Mutating a minibinder against a Lancefieldella phage protein

The starting design was a helical minibinder of 78 residues, and its target was a phage protein from Lancefieldella.

Target sequence: MADFTFEVDGTTYELLYAEKRVEMAETAMGNKSIISVFTAQPTLRETKTIFAYGIRESGQSAWVNPTQAIELAGKYLQEHGYAQMIEAVSDSLMKDCGFLFR

Starting binder sequence: SMMRRLDELEELIREALREGELSERVVRKLLRKAKEAKRAKSSEELHRIFHAMREIIEASGQRSRIVEFFIGYLLNIV

Computed backbone of the complex, before any changes:
Amino acid sequence: MADFTFEVDGTTYELLYAEKRVEMAETAMGNKSIISVFTAQPTLRETKTIFAYGIRESGQSAWVNPTQAIELAGKYLQEHGYAQMIEAVSDSLMKDCGFLFR
Amino acid sequence: SMMRRLDELEELIREALREGELSERVVRKLLRKAKEAKRAKSSEELHRIFHAMREIIEASGQRSRIVEFFIGYLLNIV
């Protein structure tokens, strides 16, 4: 399966969850387990946070800074809806972070 | 679509059997529930079915992180 990508204002972004990014998302949610949050129906803010911490610009090695990433997550949500956002995060977590599921 | 997602859930359930995470008895019950979900006529019915699947796993004392995660995902979008 190809990596998840989306476009905002002519710039292409992708979702990629390295272990460190998952840890940062968990910290940003008040030290909550990302798996527990998804299992217990995340809030909108939690879903946007998880999405945001996976955002990297295509062709770049660094993840987008948190403030810009949250803004991008919000734009994605408005254009594509909650169900599509949850699917993108779930698919990307399952692809990138198999260690979370063992 | 929900049908595609349920097909994926079924595959994850079968993988849990192959990996030894869930017994054949538990897998049979879960696959029966997945078939019921494919015939569901409302979001409320889907919610009941997905919760029943969680209860089947919990009552068994067995665990499959990926199956449990995916059921949670489905509950989030129903």
């Amino acid at each position: 399966m190809a990596d998840f990508t989306f476009e905002v204002d002519g710039t292409t972004y992708e979702l990629l969850y390295a272990e460190k990014r998952v840890e940062m998302a968990e910290t940003a949610m008040g030290n909550k387990s990302i798996i527990s949050v998804f299992t217990a129906q995340p809030t909108l803010r939690e879903t946007k946070t998880i999405f945001a911490y996976g955002i990297r610009e295509s062709g770049q090695s660094a993840w987008v800074n948190p403030t810009q990433a949250i803004e991008l997550a919000g734009k994605y949500l408005q254009e594509h809806g909650y169900a599509q956002m949850i699917e993108a995060v779930s698919d990307s977590l399952m692809k990138d972070c198999g260690f979370l599921f063992r | 679509s929900m049908m595609r997602r349920l097909d994926e859930l079924e595959e994850l359930i079968r993988e849990a059997l192959r990996e030894g995470e869930l017994s054949e008895r538990v897998v049979r019950k879960l696959l029966r529930k997945a078939k019921e979900a494919k015939r569901a006529k409302s979001s409320e019915e889907l919610h009941r079915i997905f919760h029943a699947m969680r209860e089947i796993i919990e009552a068994s004392g067995q665990r499959s992180r990926i199956v449990e995660f995916f059921i949670g995902y489905l509950l989030n979008i129903v």

How the starting design sat on the target was uncertain: it had no reliable placement, so none of its residues could be assigned a partner. Every structure and outcome here reflects a computer prediction of the interface, and none was measured in a laboratory. Each design carried one mutation in the binder and was compared with the template, meaning the best design up to that point.

1. R65Y replaced an arginine in binder helix 4, which had no defined partner, with tyrosine. The mutation was predicted to impair binding, and the starting design remained the template. Placement was still uncertain, so contacts could not explain the cost of trading a flexible, positive side chain for an aromatic ring.

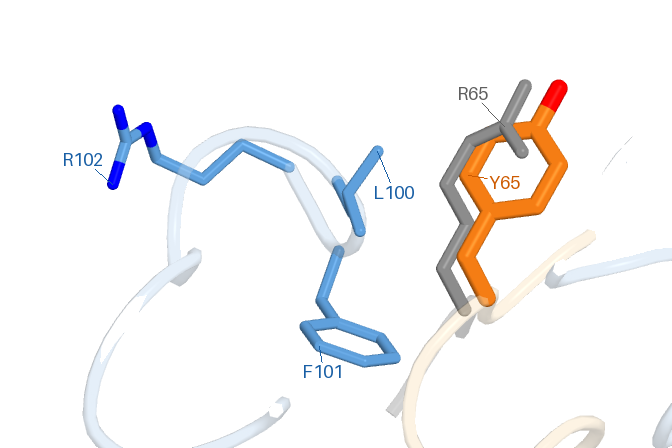
Binder mutation R65Y with target L100, F101 and R102, showing the old side chain in gray, the new one in orange and the target's residues in blue. Only one of the repeated predictions is pictured each time, with dashes for its possible hydrogen bonds; the description keeps to bonds found in a majority of the models.

2. F69L exchanged a phenylalanine in helix 4, also without assigned contacts, for leucine. Predicted binding was impaired, and F69 stayed. The variant found no clear position either, but since leucine is also hydrophobic, the size or flat shape of the ring may have mattered.

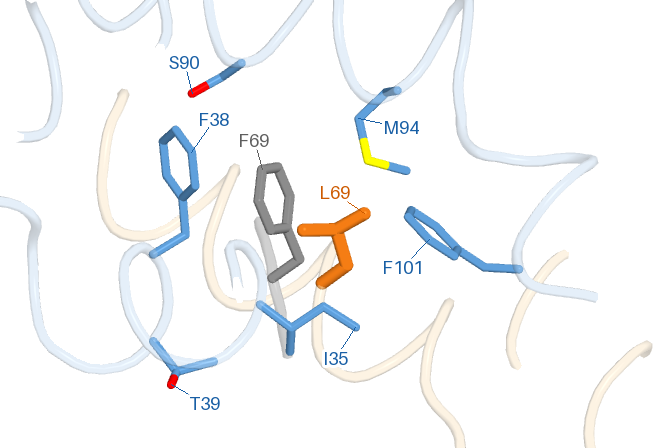
Binder mutation F69L with target I35, F38, T39, S90, M94 and F101.

3. R4E reversed a charge in helix 1, where the arginine had no known partner. Predicted binding was essentially unchanged, and the mutation was not carried forward. The binder remained unplaced, with no sign that it depended on the charge here.

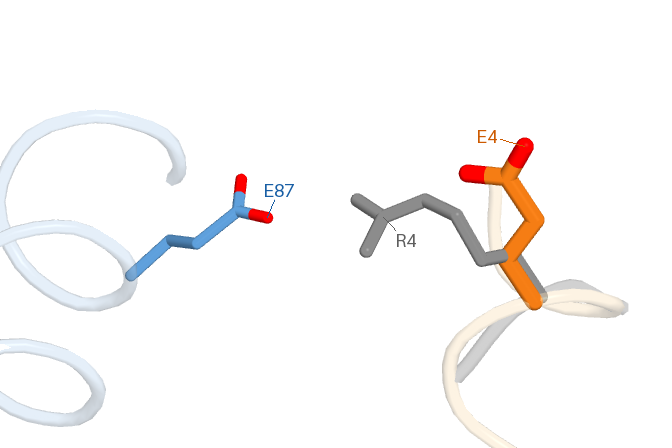
Binder mutation R4E with target E87.

4. R5F turned the next arginine in helix 1, whose contacts were equally unclear, into phenylalanine. This was predicted to impair binding and was dropped. No dependable interface emerged, though losing the charge or exposing an oily ring could each have been unfavorable.

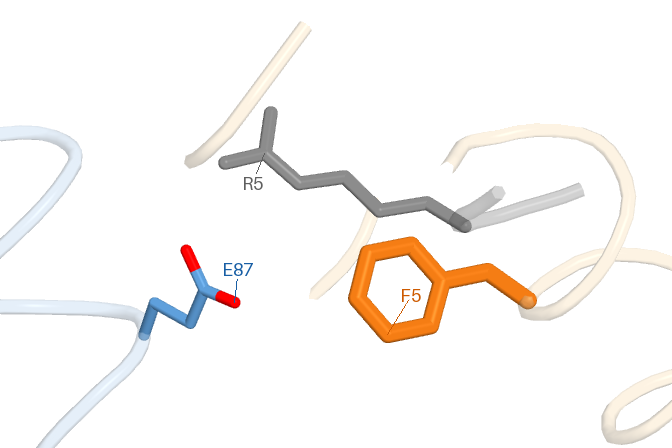
Binder mutation R5F with target E87.

5. R65M put methionine, flexible but uncharged, in place of the unassigned arginine in helix 4. The computed effect was to impair binding, so R65 was retained. The complex stayed ill defined. Both replacements had removed a positive charge and hydrogen-bond donors, which suggested a use for arginine's polar tip.

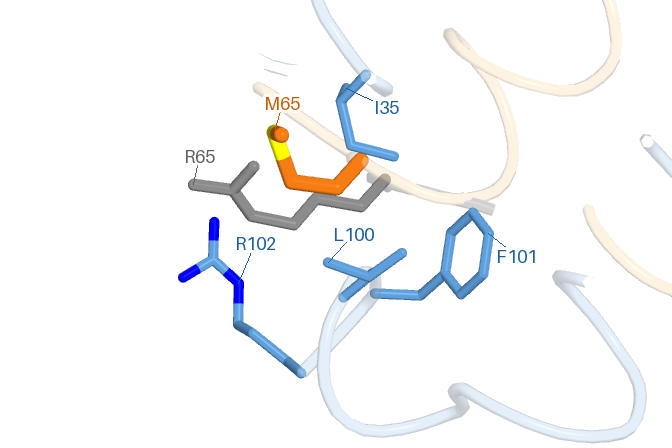
Binder mutation R65M with target I35, L100, F101 and R102.

6. F69S introduced a small, polar serine at F69, whose partners were unknown. It was predicted to impair binding and was set aside. There were no trustworthy contacts to inspect, but serine offers little hydrophobic surface and tends to support helices poorly.

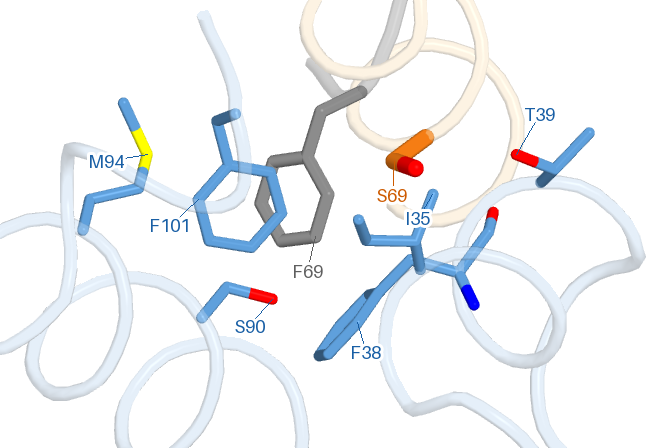
Binder mutation F69S with target I35, F38, T39, S90, M94 and F101.

7. F70L changed the neighboring phenylalanine in helix 4, likewise without established contacts, to leucine. Modelled binding suffered, and the template stood. With the variant still unplaced, a preference for an aromatic ring was only a tentative inference.

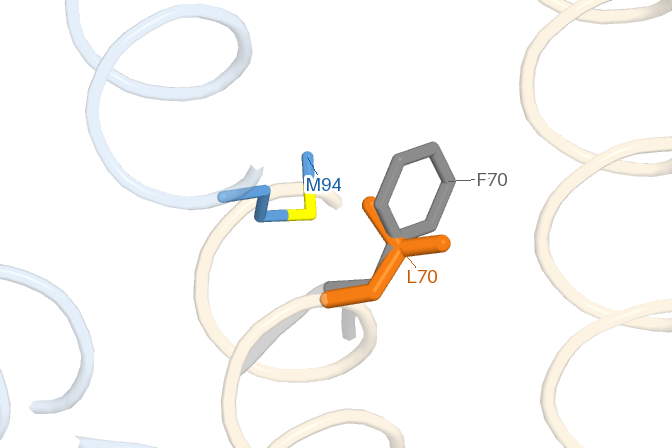
Binder mutation F70L with target M94.

8. I77R placed arginine near the end of helix 4, where isoleucine had no assignable partner. The mutation was expected to impair binding, and I77 was kept. The binder's position remained unresolved, although a long, charged side chain might have been a poor substitute for a compact hydrophobic one.

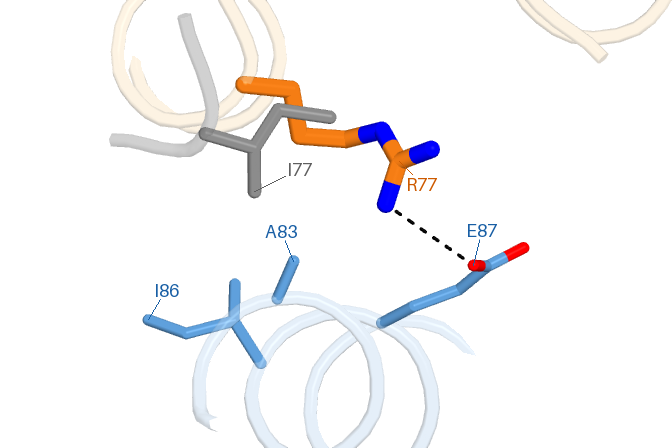
Binder mutation I77R with target A83, I86 and E87.

9. L75K swapped a helix 4 leucine of undetermined contacts for lysine. It made little difference to predicted binding, and the template was left alone. Placement was no clearer, but this position apparently tolerated a charge.

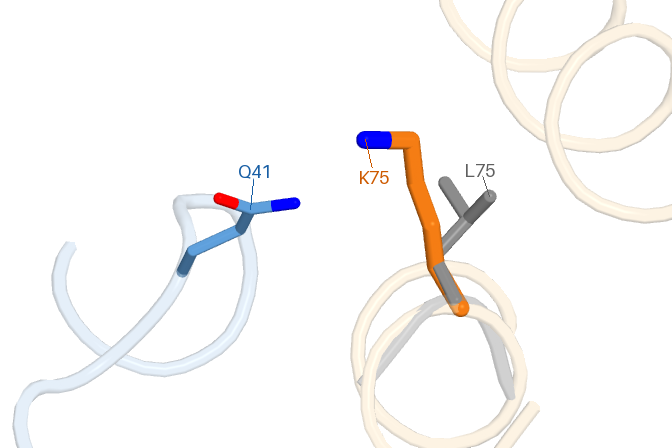
Binder mutation L75K with target Q41.

10. F69Y added a hydroxyl to the ring of F69, which still lacked defined partners. Binding was predicted to be impaired, and the mutation was discarded. No reliable structure explained why, but an aromatic ring alone seemed insufficient to replace phenylalanine.

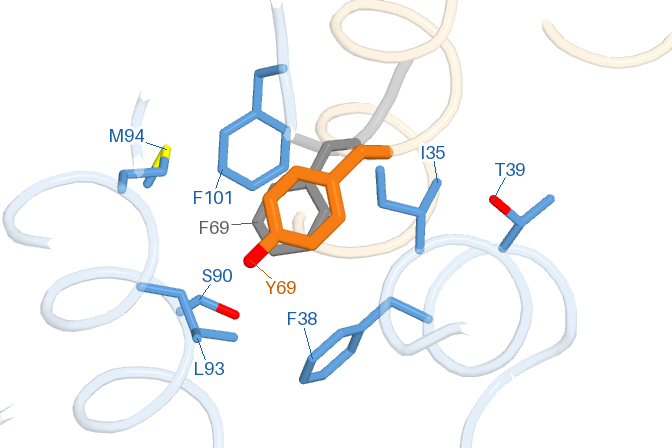
Binder mutation F69Y with target I35, F38, T39, S90, L93, M94 and F101.

11. Y73M replaced a helix 4 tyrosine, also without defined partners, with methionine. This was predicted to improve binding greatly, and the design became the template. The binder now took a definite position, with helix 4 lying against the target and M73 resting on target S90. A slender, flexible side chain probably fitted where the bulky ring had hindered close approach, although there was no reliable earlier structure to confirm a clash.

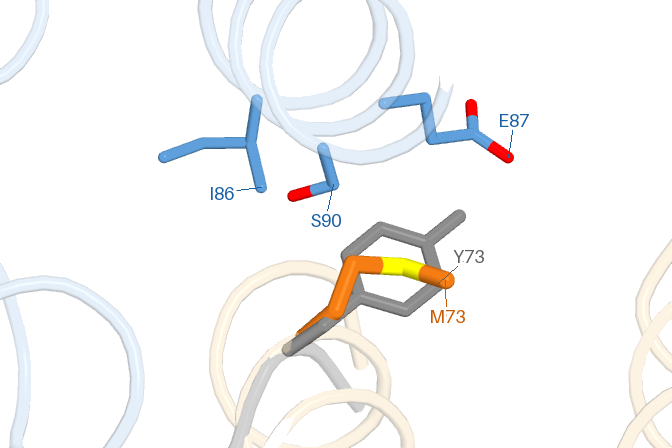
Binder mutation Y73M with target I86, E87 and S90.

12. F69K put lysine at F69, which in the new template nestled among target I35, F38, S90, M94 and F101. The mutation was predicted to impair binding severely and was rejected. The binder lost its definite placement altogether. The likely reason was that this largely hydrophobic pocket offered nothing to offset the cost of burying a charge.

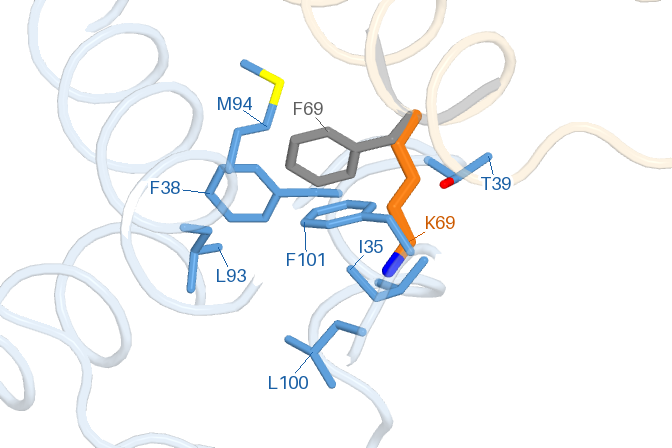
Binder mutation F69K, overlaid on the template's pose, with target I35, F38, T39, L93, M94, L100 and F101.

13. I77M substituted methionine for the isoleucine that lay against target A83, I86 and E87. Predicted binding was impaired, so I77 stayed. M77 touched target I86 and E87 but no longer A83. Elsewhere, binder F69 gained contact with target L93, and binder N76 with target P42 and I86. Those additions did not compensate, perhaps because branched isoleucine fitted the face of the target helix more closely.

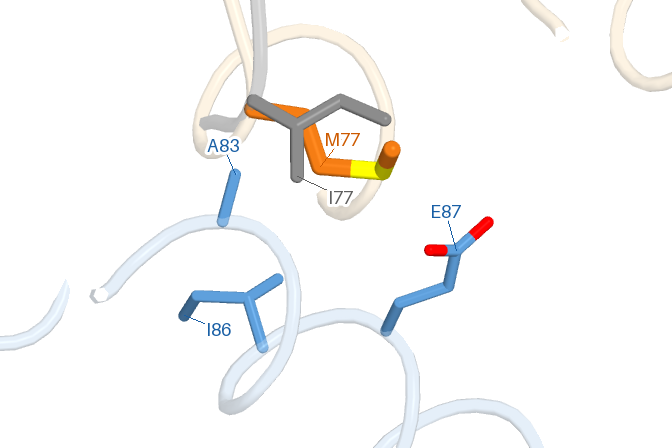
Binder mutation I77M with target A83, I86 and E87.

14. N76Y placed tyrosine at a helix 4 asparagine that hydrogen-bonded to the backbone of target F38 and leaned on target Q41. The change was computed to impair binding and was not kept. Y76 bonded to the backbone of target Q41 instead and touched target Q41, P42 and I86, while binder R54 lost its hydrogen bond to the backbone of target T39. The larger side chain may have disturbed a polar arrangement that suited the short amide.

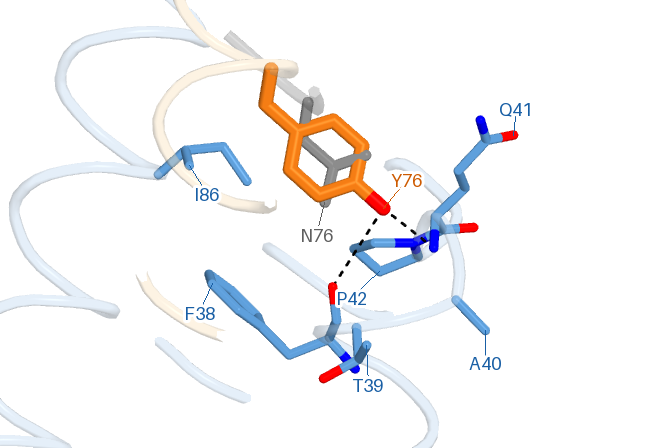
Binder mutation N76Y with target F38, T39, A40, Q41, P42 and I86.

15. F69Y was made again, now in the template containing M73, where F69 sat among target I35, F38, S90, M94 and F101. It was predicted to impair binding here too, and phenylalanine remained. Y69 kept those neighbors and added a hydrogen bond to the backbone of target S90. However, binder R5 lost contact with target E87, and binder N76 lost its bond to the backbone of target F38. Accommodating the hydroxyl probably shifted the binder at a cost greater than the new bond repaid.

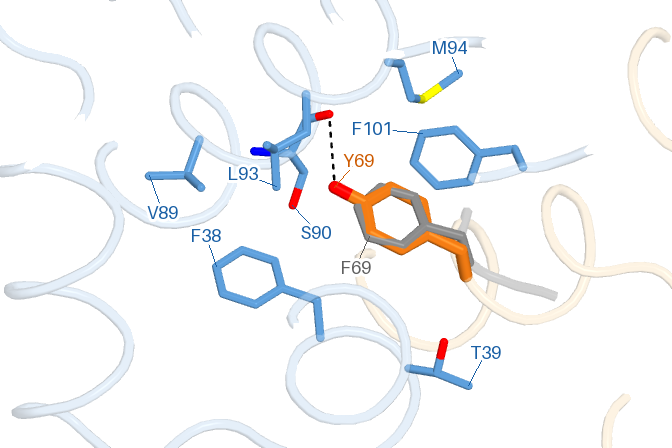
Binder mutation F69Y with target F38, T39, V89, S90, L93, M94 and F101.

16. G72L introduced leucine at a helix 4 glycine that only grazed target F38. Predicted binding improved, and this design, carrying Y73M as well, became the template. L72 settled against target T39, and the backbone of binder N76 gained a hydrogen bond to target Q41, although binder R54 lost its bond to the backbone of target T39. Leucine likely filled spare room and may also have steadied the helix, which glycine tends to loosen.

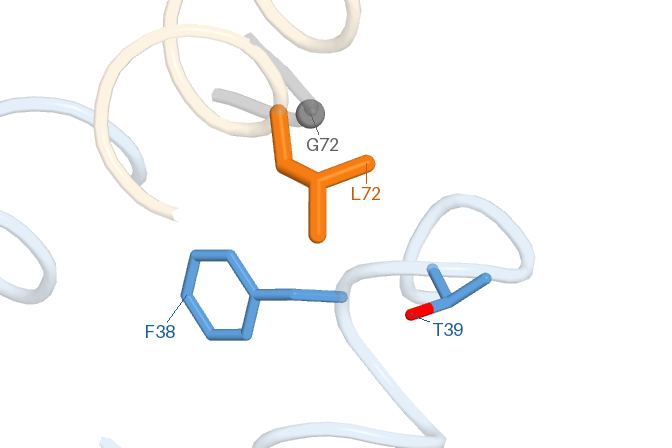
Binder mutation G72L with target F38 and T39.

17. F70Y added a hydroxyl to the ring that rested on target M94. The mutation was predicted to improve binding and joined Y73M and G72L in the template. Y70 met the same methionine, so the contacts did not explain the gain. Tyrosine possibly preserved the ring packing that leucine could not supply, while presenting a more polar edge to water.

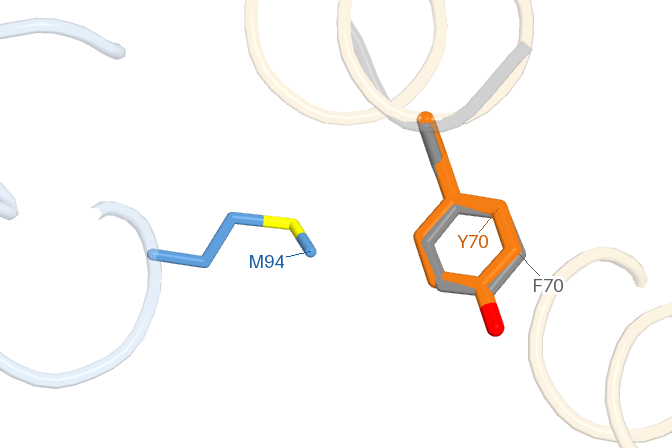
Binder mutation F70Y with target M94.

18. H51R exchanged a histidine in helix 3, which made no consistent contact with the target, for arginine. Predicted binding stayed about level, and the template kept H51. R51 found no lasting partner either, presumably because the position lay outside the interface.

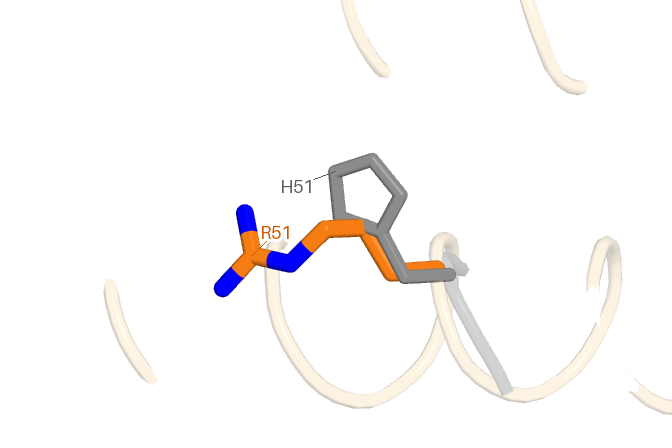
Binder mutation H51R, with no target residue near enough to be drawn.

The best design overall was design 17, which combined G72L, Y73M and F70Y. It was predicted to bind far better than the starting design, and its modelled interface was well defined.

Final binder sequence: SMMRRLDELEELIREALREGELSERVVRKLLRKAKEAKRAKSSEELHRIFHAMREIIEASGQRSRIVEFYILMLLNIV

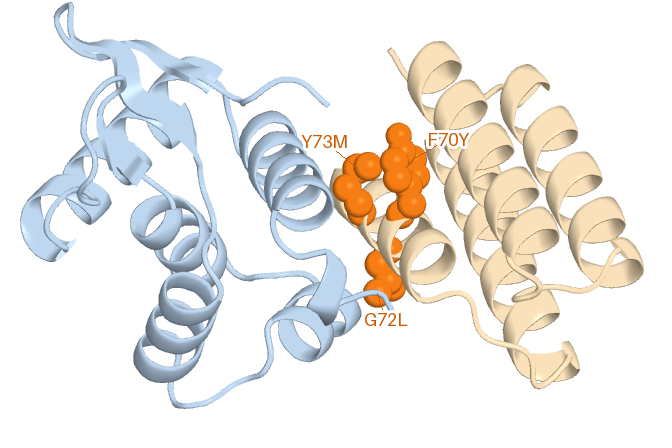
The whole final complex, with the target in pale blue, the binder in pale orange and the mutated side chains Y70, L72 and M73 as orange spheres.

For this target, the predictions favored a helix presenting a closely fitted hydrophobic face. Its center was binder F69, set among target I35, F38, S90, M94 and F101. Around it, the preferred binder residues were a flexible methionine at 73 against target S90, a leucine at 72 against target F38 and T39, a tyrosine at 70 on target M94, and a branched isoleucine at 77 against target A83, I86 and E87. Binder I66 also touched target M94 and F101, but was never varied.

Polar side chains bordered that face. Binder N76 hydrogen-bonded to the backbone of target F38, binder R65 lay along target F101 and bonded to the backbone of target R102, and binder R5 formed salt bridges with target E87 and D91. The predictions favored keeping all three, although the arginines were varied only before the binder had a clear placement. They disfavored a smaller, hydroxyl-bearing or especially a charged side chain at 69, glycine at 72, tyrosine at 73 or 76, leucine at 70, and arginine or methionine at 77.